A tyrosine sits at the middle of this site on prefoldin subunit alpha from Pyrodictiaceae, in a strip of nonpolar helical surface bordered by charged side chains. A 90-residue minibinder lays two helices along that strip.

Target sequence: MPDAVSFYRELEELSQRHAKLVKRLEMYTRRLKVDPSDEELQERVLLYLRKLRVIRNKLIRRLEEGIDFSDQSSASIAAKEGIEILSEYMVLGGLYLEKEALQDVLKLAESKRGARLLETAIEDIKRDIEEVNRLEELLQQLHG

Starting binder: DADEWIRIFREFRKIIRKRAKDIRVKIGGSDDDDDKENKKDLLFELMDVFMEVMGEIREAIDDDDVDDIDGDELEEKFEKLKKLMEKILA

Predicted structure:
Amino acid sequence: MPDAVSFYRELEELSQRHAKLVKRLEMYTRRLKVDPSDEELQERVLLYLRKLRVIRNKLIRRLEEGIDFSDQSSASIAAKEGIEILSEYMVLGGLYLEKEALQDVLKLAESKRGARLLETAIEDIKRDIEEVNRLEELLQQLHG
Amino acid sequence: DADEWIRIFREFRKIIRKRAKDIRVKIGGSDDDDDKENKKDLLFELMDVFMEVMGEIREAIDDDDVDDIDGDELEEKFEKLKKLMEKILA
């Protein structure tokens, strides 16, 4: 079970990478809405879905391992405060925006507007939405 | 001074928690696609500023100088974050 400092370092790093990926997913999804049959844009959307899965899986695993808060050093206290506010931030920001984008992607996949590559990924997209919900639950549990 | 910036962090966390549902309702309830995208862009901007703050906390931990985090500078960044939330909610 990692200590608070080690956990904060990793959570902050993964949050940064997650935020950048969500921003790119949103950007490509907006462009795809204009022309849903564009296969290059569909491939880019699917690429960022896969990259987000890697990050979500790492975050879920680290949160399921738990955190050791027993160290009372100034650094550990700062890390604990950082973990708590970062968890609130992720639920408000990155995960909300990811879920919105995933719902848009799913709608495009089901739209019958020629998104043939997305059509093959409908079950994967639904699973991604469930994983975002799971990650939100784990982050909310950090509030005690 | 660690006690000061921790108090500032805890006060800001309360603000995030209080406003989070309203922000999501406001963005989700927008009936204009351009307005929704604009509010999402504001939320992305908020995320960029927030991650700056989180990175500074991590750097202070790495350099073993968490007691020297400047509470005034931290409050200034949190005021920027509050203004972005107000723009989304407007």
């Amino acid at each position: 079970m990692p200590d608070a400092v080690s956990f904060y370092r990793e959570l902050e790093e993964l949050s940064q990478r997650h935020a950048k990926l969500v921003k790119r997913l949103e950007m490509y999804t907006r462009r795809l809405k204009v022309d849903p049959s564009d296969e290059e844009l569909q491939e880019r959307v699917l690429l960022y879905l896969r990259k987000l899965r890697v990050i979500r899986n790492k975050l879920i695993r680290r949160l399921e391992e738990g955190i050791d808060f027993s160290d009372q050093s100034s650094a550990s206290i700062a890390a604990k405060e950082g973990i708590e506010i970062l968890s609130e931030y992720m639920v408000l920001g990155g995960l909300y925006l990811e879920k919105e984008a995933l719902q848009d992607v799913l709608k495009l996949a089901e739209s019958k507007r020629g998104a043939r590559l997305l059509e093959t990924a409908i079950e994967d997209i639904k699973r991604d939405i469930e994983e975002v919900n799971r990650l939100e639950e784990l982050l909310q549990q950090l509030h005690g | 001074d660690a006690d000061e910036w921790i108090r500032i962090f805890r006060e800001f966390r309360k603000i995030i928690r209080k406003r989070a549902k309203d922000i999501r309702v406001k963005i989700g309830g927008s009936d204009d696609d351009d307005d929704k995208e604009n509010k999402k862009d504001l939320l992305f901007e908020l995320m960029d500023v927030f991650m700056e703050v989180m990175g500074e906390i991590r750097e202070a931990i790495d350099d073993d100088d968490v007691d020297d985090i400047d509470g005034d500078e931290l409050e200034e960044k949190f005021e920027k974050l509050k203004k972005l939330m107000e723009k989304i909610l407007a």

The structures and binding effects described here, however plausible, are computed predictions rather than measurements. Binder residues are given by position, and names such as Y89, the central tyrosine, always belong to the target. The binder's first helix follows A78, I85, L92 and Y96, passing the acidic E81, E84 and E88. Its second helix covers Y89 and reaches across to the stretch from V5 to R30. Each step starts from the best design so far, and its mutations are carried forward only where stated.

## Step 1: positions 13 and 23

The first helix takes R to E at position 13 and I to T at position 23. The arginine pairs with E84 and lies against I85 and E88, while the isoleucine touches L92. Predicted binding is far down against the starting design. The glutamate sits near E81, E84 and E88, and the threonine loses L92. Charge repulsion and lost nonpolar contact probably both contribute.

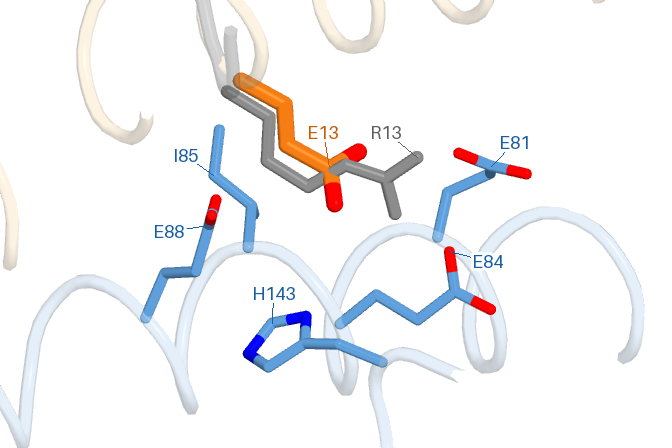
R to E at position 13 beside E81, E84, I85 and E88, with the old side chain gray, the new one orange and target residues blue. In every panel, a dashed line is a polar contact in that particular model; the description keeps to bonds found in a majority of the models.

## Step 2: positions 5, 13 and 40

The mutations are W to I at position 5, which touches A78, R to W at position 13, the partner of E84, and K to Y at position 40, the partner of E100. The variant is expected to fall short of the starting design. Isoleucine loses A78 and both salt bridges disappear, although the tyrosine hydrogen-bonds to E100. The new rings may not repay those losses.

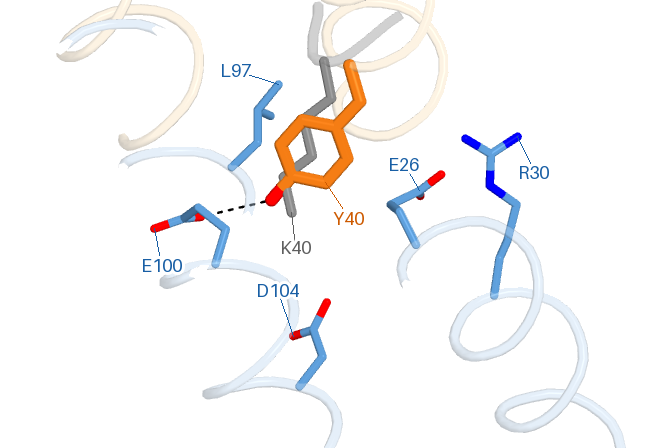
K to Y at position 40, with target E26, L97 and E100.

## Step 3: positions 2 and 54

A to L at position 2 replaces a residue with no steady contact, and M to F at position 54 replaces one resting on I85 and L86. The pair boosts predicted affinity, and both are carried forward. Leucine reaches S74, while phenylalanine keeps the methionine's partners and adds Y89. A broad, rigid ring plausibly fills this nonpolar patch better.

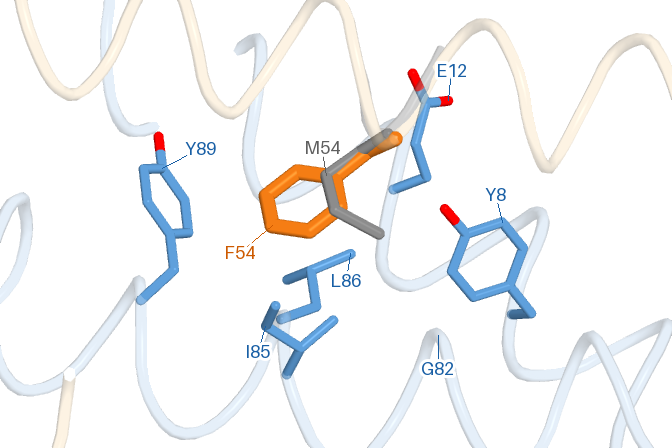
M to F at position 54, with target Y8, I85, L86 and Y89.

## Step 4: positions 24, 54 and 62

F to M at position 54 removes the ring beside Y89. With it come R to Y at position 24, against Y96, and D to S at position 62, which pairs with R9. The modelled interaction is weaker than that of the best design so far. Tyrosine gains a hydrogen bond to the L92 backbone, but methionine misses Y89 and serine misses R9. Either loss could be responsible.

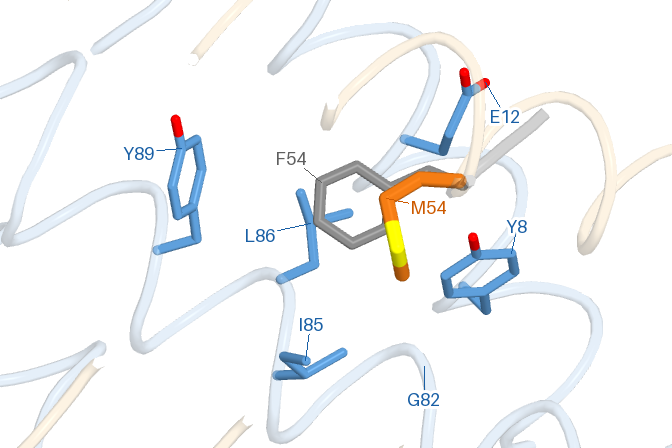
F to M at position 54, with target Y8, G82, I85, L86 and Y89.

## Step 5: positions 37 and 57

The second helix takes E to Y at position 37, which meets R30, and I to V at position 57, which meets Y8. Predicted binding is about flat. Both contacts survive, and the hydrogen bond to R30 involves backbone, which may explain why the glutamate is replaceable.

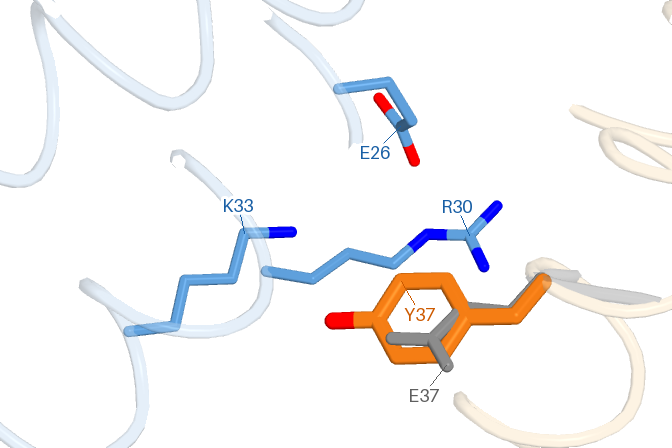
E to Y at position 37, with target E26, R30 and K33.

## Step 6: positions 13, 43 and 54

This step combines R to H at position 13, beside E84, L to F at position 43, over G93, Y96 and L97, and F to S at position 54, on I85, L86 and Y89. The variant is expected to fall far short of the best design so far. Histidine trades the E84 salt bridge for a hydrogen bond to E88, and position 43 keeps its partners. Serine bonds to E12 but abandons all three of the ring's packing partners, a likely source of the damage.

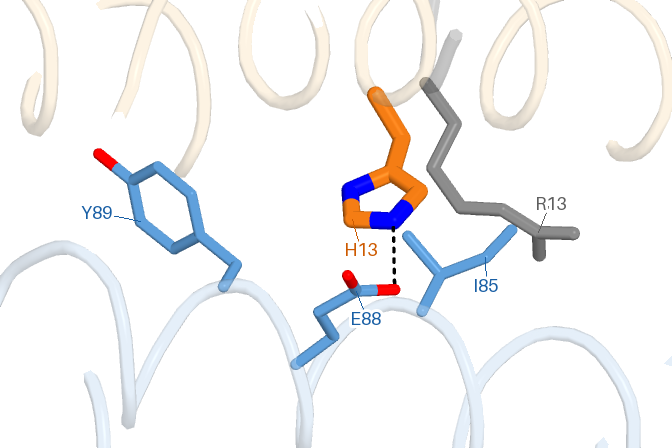
R to H at position 13, with target I85, E88 and Y89 and the old binder superimposed on the new pose.

## Step 7: positions 13 and 64

R to L at position 13 removes the charge facing E84, and D to G at position 64 alters a loop residue with no steady partner. The mutations spare predicted affinity. Leucine still lies against E84, I85 and E88, suggesting that packing matters more here than the salt bridge.

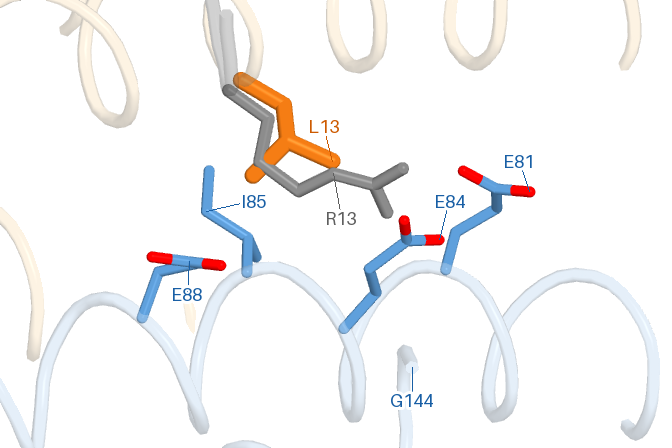
R to L at position 13, with target E81, E84, I85 and E88.

## Step 8: positions 27 and 50

I to V at position 27 trims a side chain on Y96, and F to I at position 50 replaces a ring on I85 and Y89. The computed interaction is much weaker than that of the best design so far. Valine retains Y96, isoleucine retains only Y89, and positions 6 and 10 lose E81. A short, branched residue at the centre may seat the helices differently, though the two mutations are not separated.

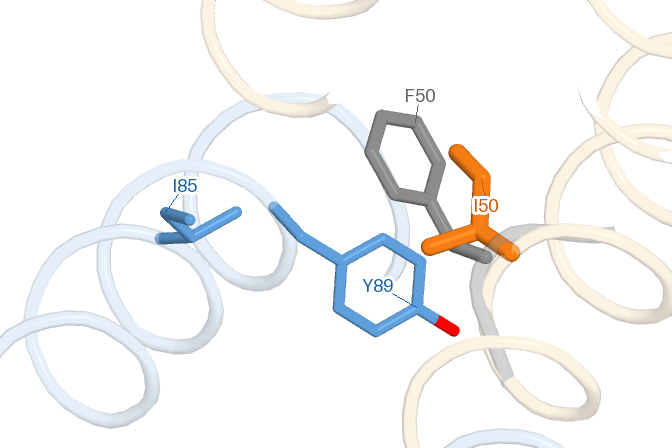
F to I at position 50, with target I85 and Y89.

## Step 9: positions 13 and 20

R to L at position 13, opposite E84, now accompanies A to R at position 20, where alanine touches L92. Predicted binding stays roughly level. The new arginine covers V91 and L92 and pairs with E88, while leucine keeps the packing at position 13. The added contacts bring no evident net gain.

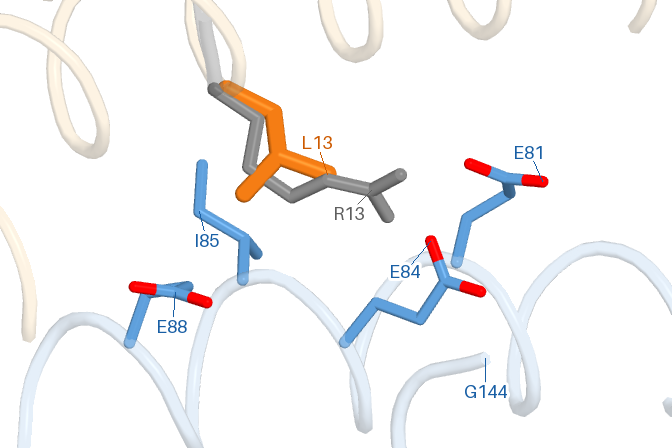
R to L at position 13 among target E81, E84, I85 and E88.

## Step 10: positions 24 and 56

The mutations are R to H at position 24, which leans on Y96, and E to F at position 56, which has no lasting contact. The variant is expected to roughly equal the best design so far. Histidine touches L92 and Y96 and makes backbone hydrogen bonds with both, while phenylalanine finds no partner. The contacts do not explain why this closer fit earns nothing.

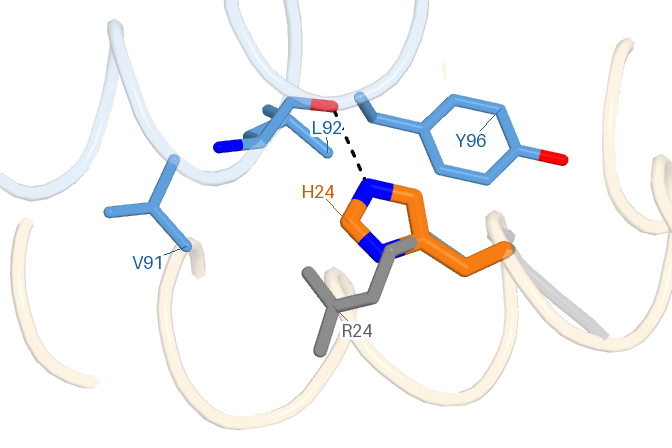
R to H at position 24, with target V91, L92 and Y96.

## Step 11: positions 20, 24 and 57

A to R at position 20, R to H at position 24 and I to V at position 57 replace residues touching L92, Y96 and Y8, respectively. Together they raise predicted affinity, and all three are carried forward. Arginine spreads over V91 and L92, histidine repeats its backbone hydrogen bonds, and valine holds Y8. Each has appeared in a neutral step, so small gains around L92 may be adding up.

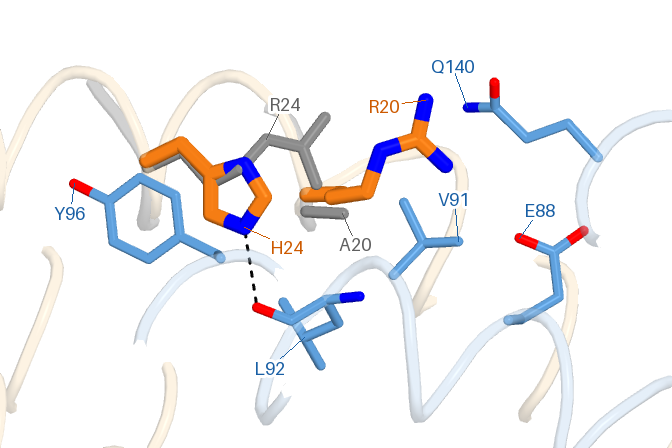
R to H at position 24 and A to R at position 20, with target E88, V91, L92 and Y96.

## Step 12: positions 13, 51 and 62

R to L at position 13 removes an arginine now paired with both E81 and E84. It comes with M to Q at position 51, against S15, Q16 and Y89, and D to N at position 62, paired with R9. The modelled interaction about matches that of the best design so far. Leucine preserves the packing, glutamine hydrogen-bonds to Y89 and asparagine to R9, which may offset the lost salt bridges.

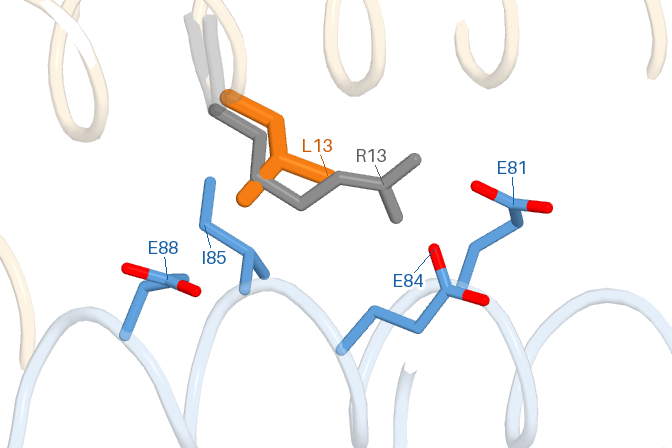
R to L at position 13, facing target E81, E84, I85 and E88.

## Step 13: positions 20, 47 and 66

R to Y at position 20, on V91 and L92, joins V to L at position 66, on S74 and A78, and M to L at position 47, which spans A19, Y89, G93 and G94. Predicted binding is down. Positions 20 and 66 keep their partners, but position 47 loses A19 and G94. Glycines leave a hollow on a helix, and slender methionine may enter it more easily than branched leucine.

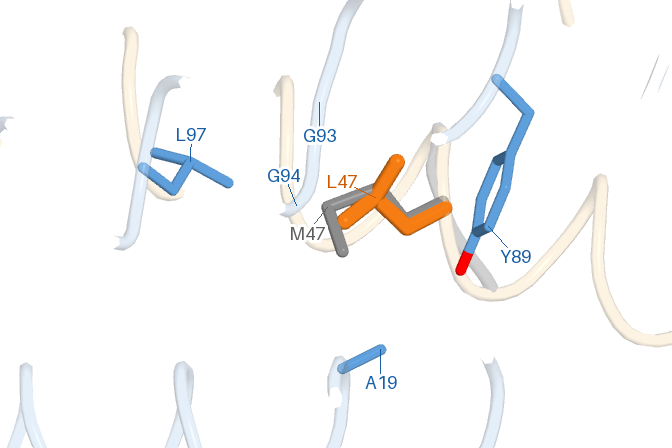
M to L at position 47, with target A19, Y89, G93 and G94.

## Step 14: positions 37 and 50

E to Y at position 37, beside R30, is paired with F to M at position 50, whose ring now touches only Y89. The variant is expected to bind about as well as the best design so far. Tyrosine stays against R30, and methionine reaches both I85 and Y89. A long, flexible side chain can apparently stand in for this ring.

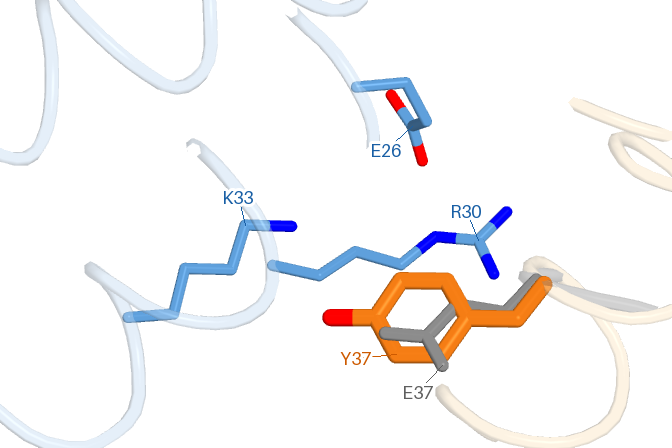
E to Y at position 37 near target E26, R30 and K33.

## Step 15: positions 13, 27 and 66

This step makes R to Y at position 13, paired with E81 and E84, I to F at position 27, on Y96, and V to N at position 66, on S74 and A78. The mutations severely compromise predicted affinity. Tyrosine loses both salt bridges, phenylalanine keeps Y96, and asparagine exchanges packing for a hydrogen bond to S74. Since leucine at position 13 sheds the same bridges harmlessly, ring bulk or the lost loop packing seems a likelier cause.

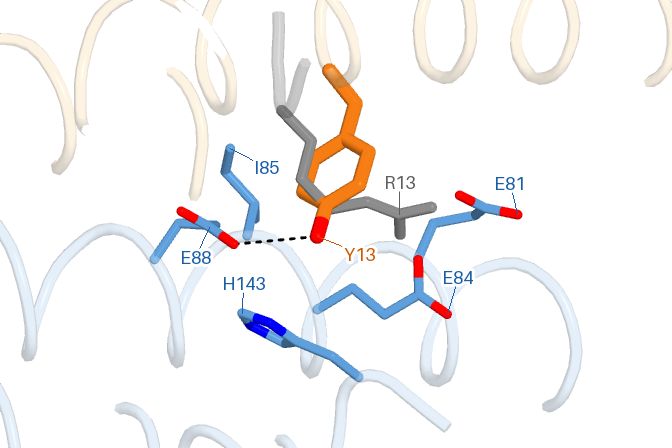
R to Y at position 13, with target E81, E84, I85 and E88.

## Step 16: positions 37 and 51

E to Y at position 37, next to R30, is combined with M to Q at position 51, next to S15, Q16 and Y89. The computed interaction is on a par with that of the best design so far. Tyrosine retains R30, and glutamine touches Q16 and hydrogen-bonds to Y89. These partly polar surroundings seem to suit an amide as well as methionine.

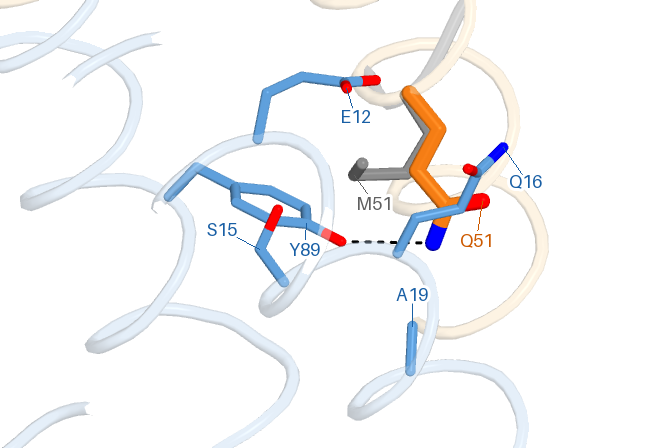
M to Q at position 51, with target S15, Q16 and Y89.

## Step 17: positions 44, 54 and 58

F to A at position 44 removes a ring among V22, K23, E26 and L97, and F to S at position 54 removes one among I85, L86 and Y89. R to Y at position 58 replaces the partner of E12. Predicted binding is sharply down. Alanine only grazes K23 and L97, serine bonds only to Y8, and tyrosine swaps the salt bridge for a hydrogen bond to E13. Emptying two packing sites probably dominates.

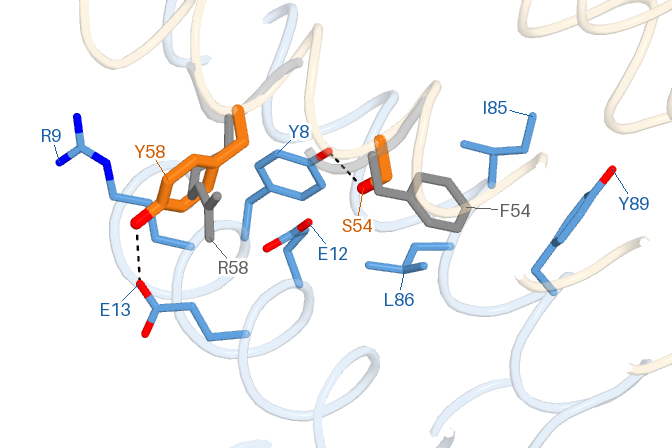
F to S at position 54 and R to Y at position 58, with target Y8, E12, E13, I85, L86 and Y89.

## Step 18: positions 2, 37 and 44

The mutations are L to D at position 2, on S74, E to P at position 37, on R30, and F to Y at position 44, among V22, K23, E26 and L97. The variant is expected to fall short of the best design so far. Aspartate and proline lose contact, and tyrosine hydrogen-bonds to E26 but leaves V22. Any of these losses could matter, and proline may also disturb the helix.

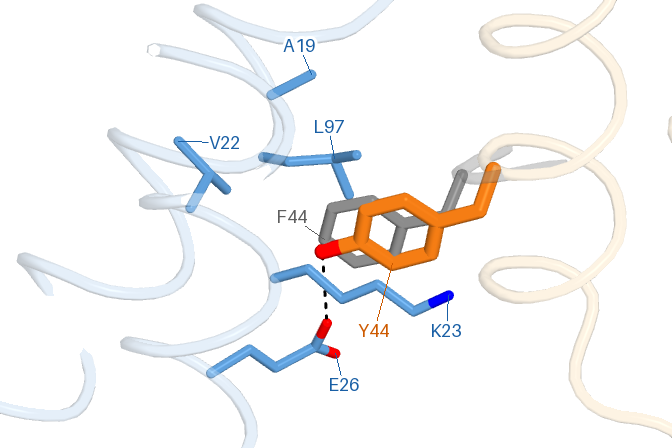
F to Y at position 44, with target V22, K23, E26 and L97.

## What the target asks of a binder

The best design overall comes from step 11 and is predicted to bind better than the start, through a confidently modelled interface. It carries L at position 2, R at 20, H at 24, F at 54 and V at 57.

Final binder: DLDEWIRIFREFRKIIRKRRKDIHVKIGGSDDDDDKENKKDLLFELMDVFMEVFGEVREAIDDDDVDDIDGDELEEKFEKLKKLMEKILA

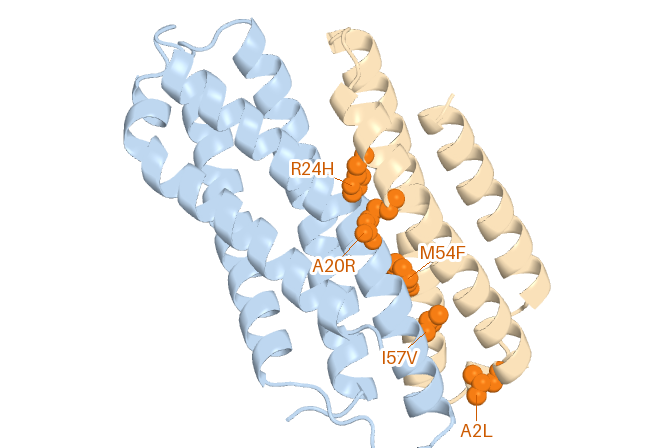
The final complex, with the target pale blue, the binder pale orange and side chains that differ from the start as orange spheres.

The predictions favor large nonpolar side chains along the second helix: phenylalanine at 54 against I85, L86 and Y89, phenylalanine or methionine at 50, methionine at 47 over the glycines, and phenylalanine at 44 between V22 and L97. On the first helix they favor arginine at 20 together with histidine at 24 around L92, and arginine or leucine at 13. Nonpolar residues at 2 and 66 cover the end near S74. There is room for tyrosine at 37, glutamine at 51, and isoleucine or valine at 57.

Because the mutations come in groups, the cautions are inferences. The predictions disfavor small residues at 44 or 54, branched replacements at 47 or 50, proline at 37, and either an aromatic ring or a negative charge at 13, beside the target's three glutamates.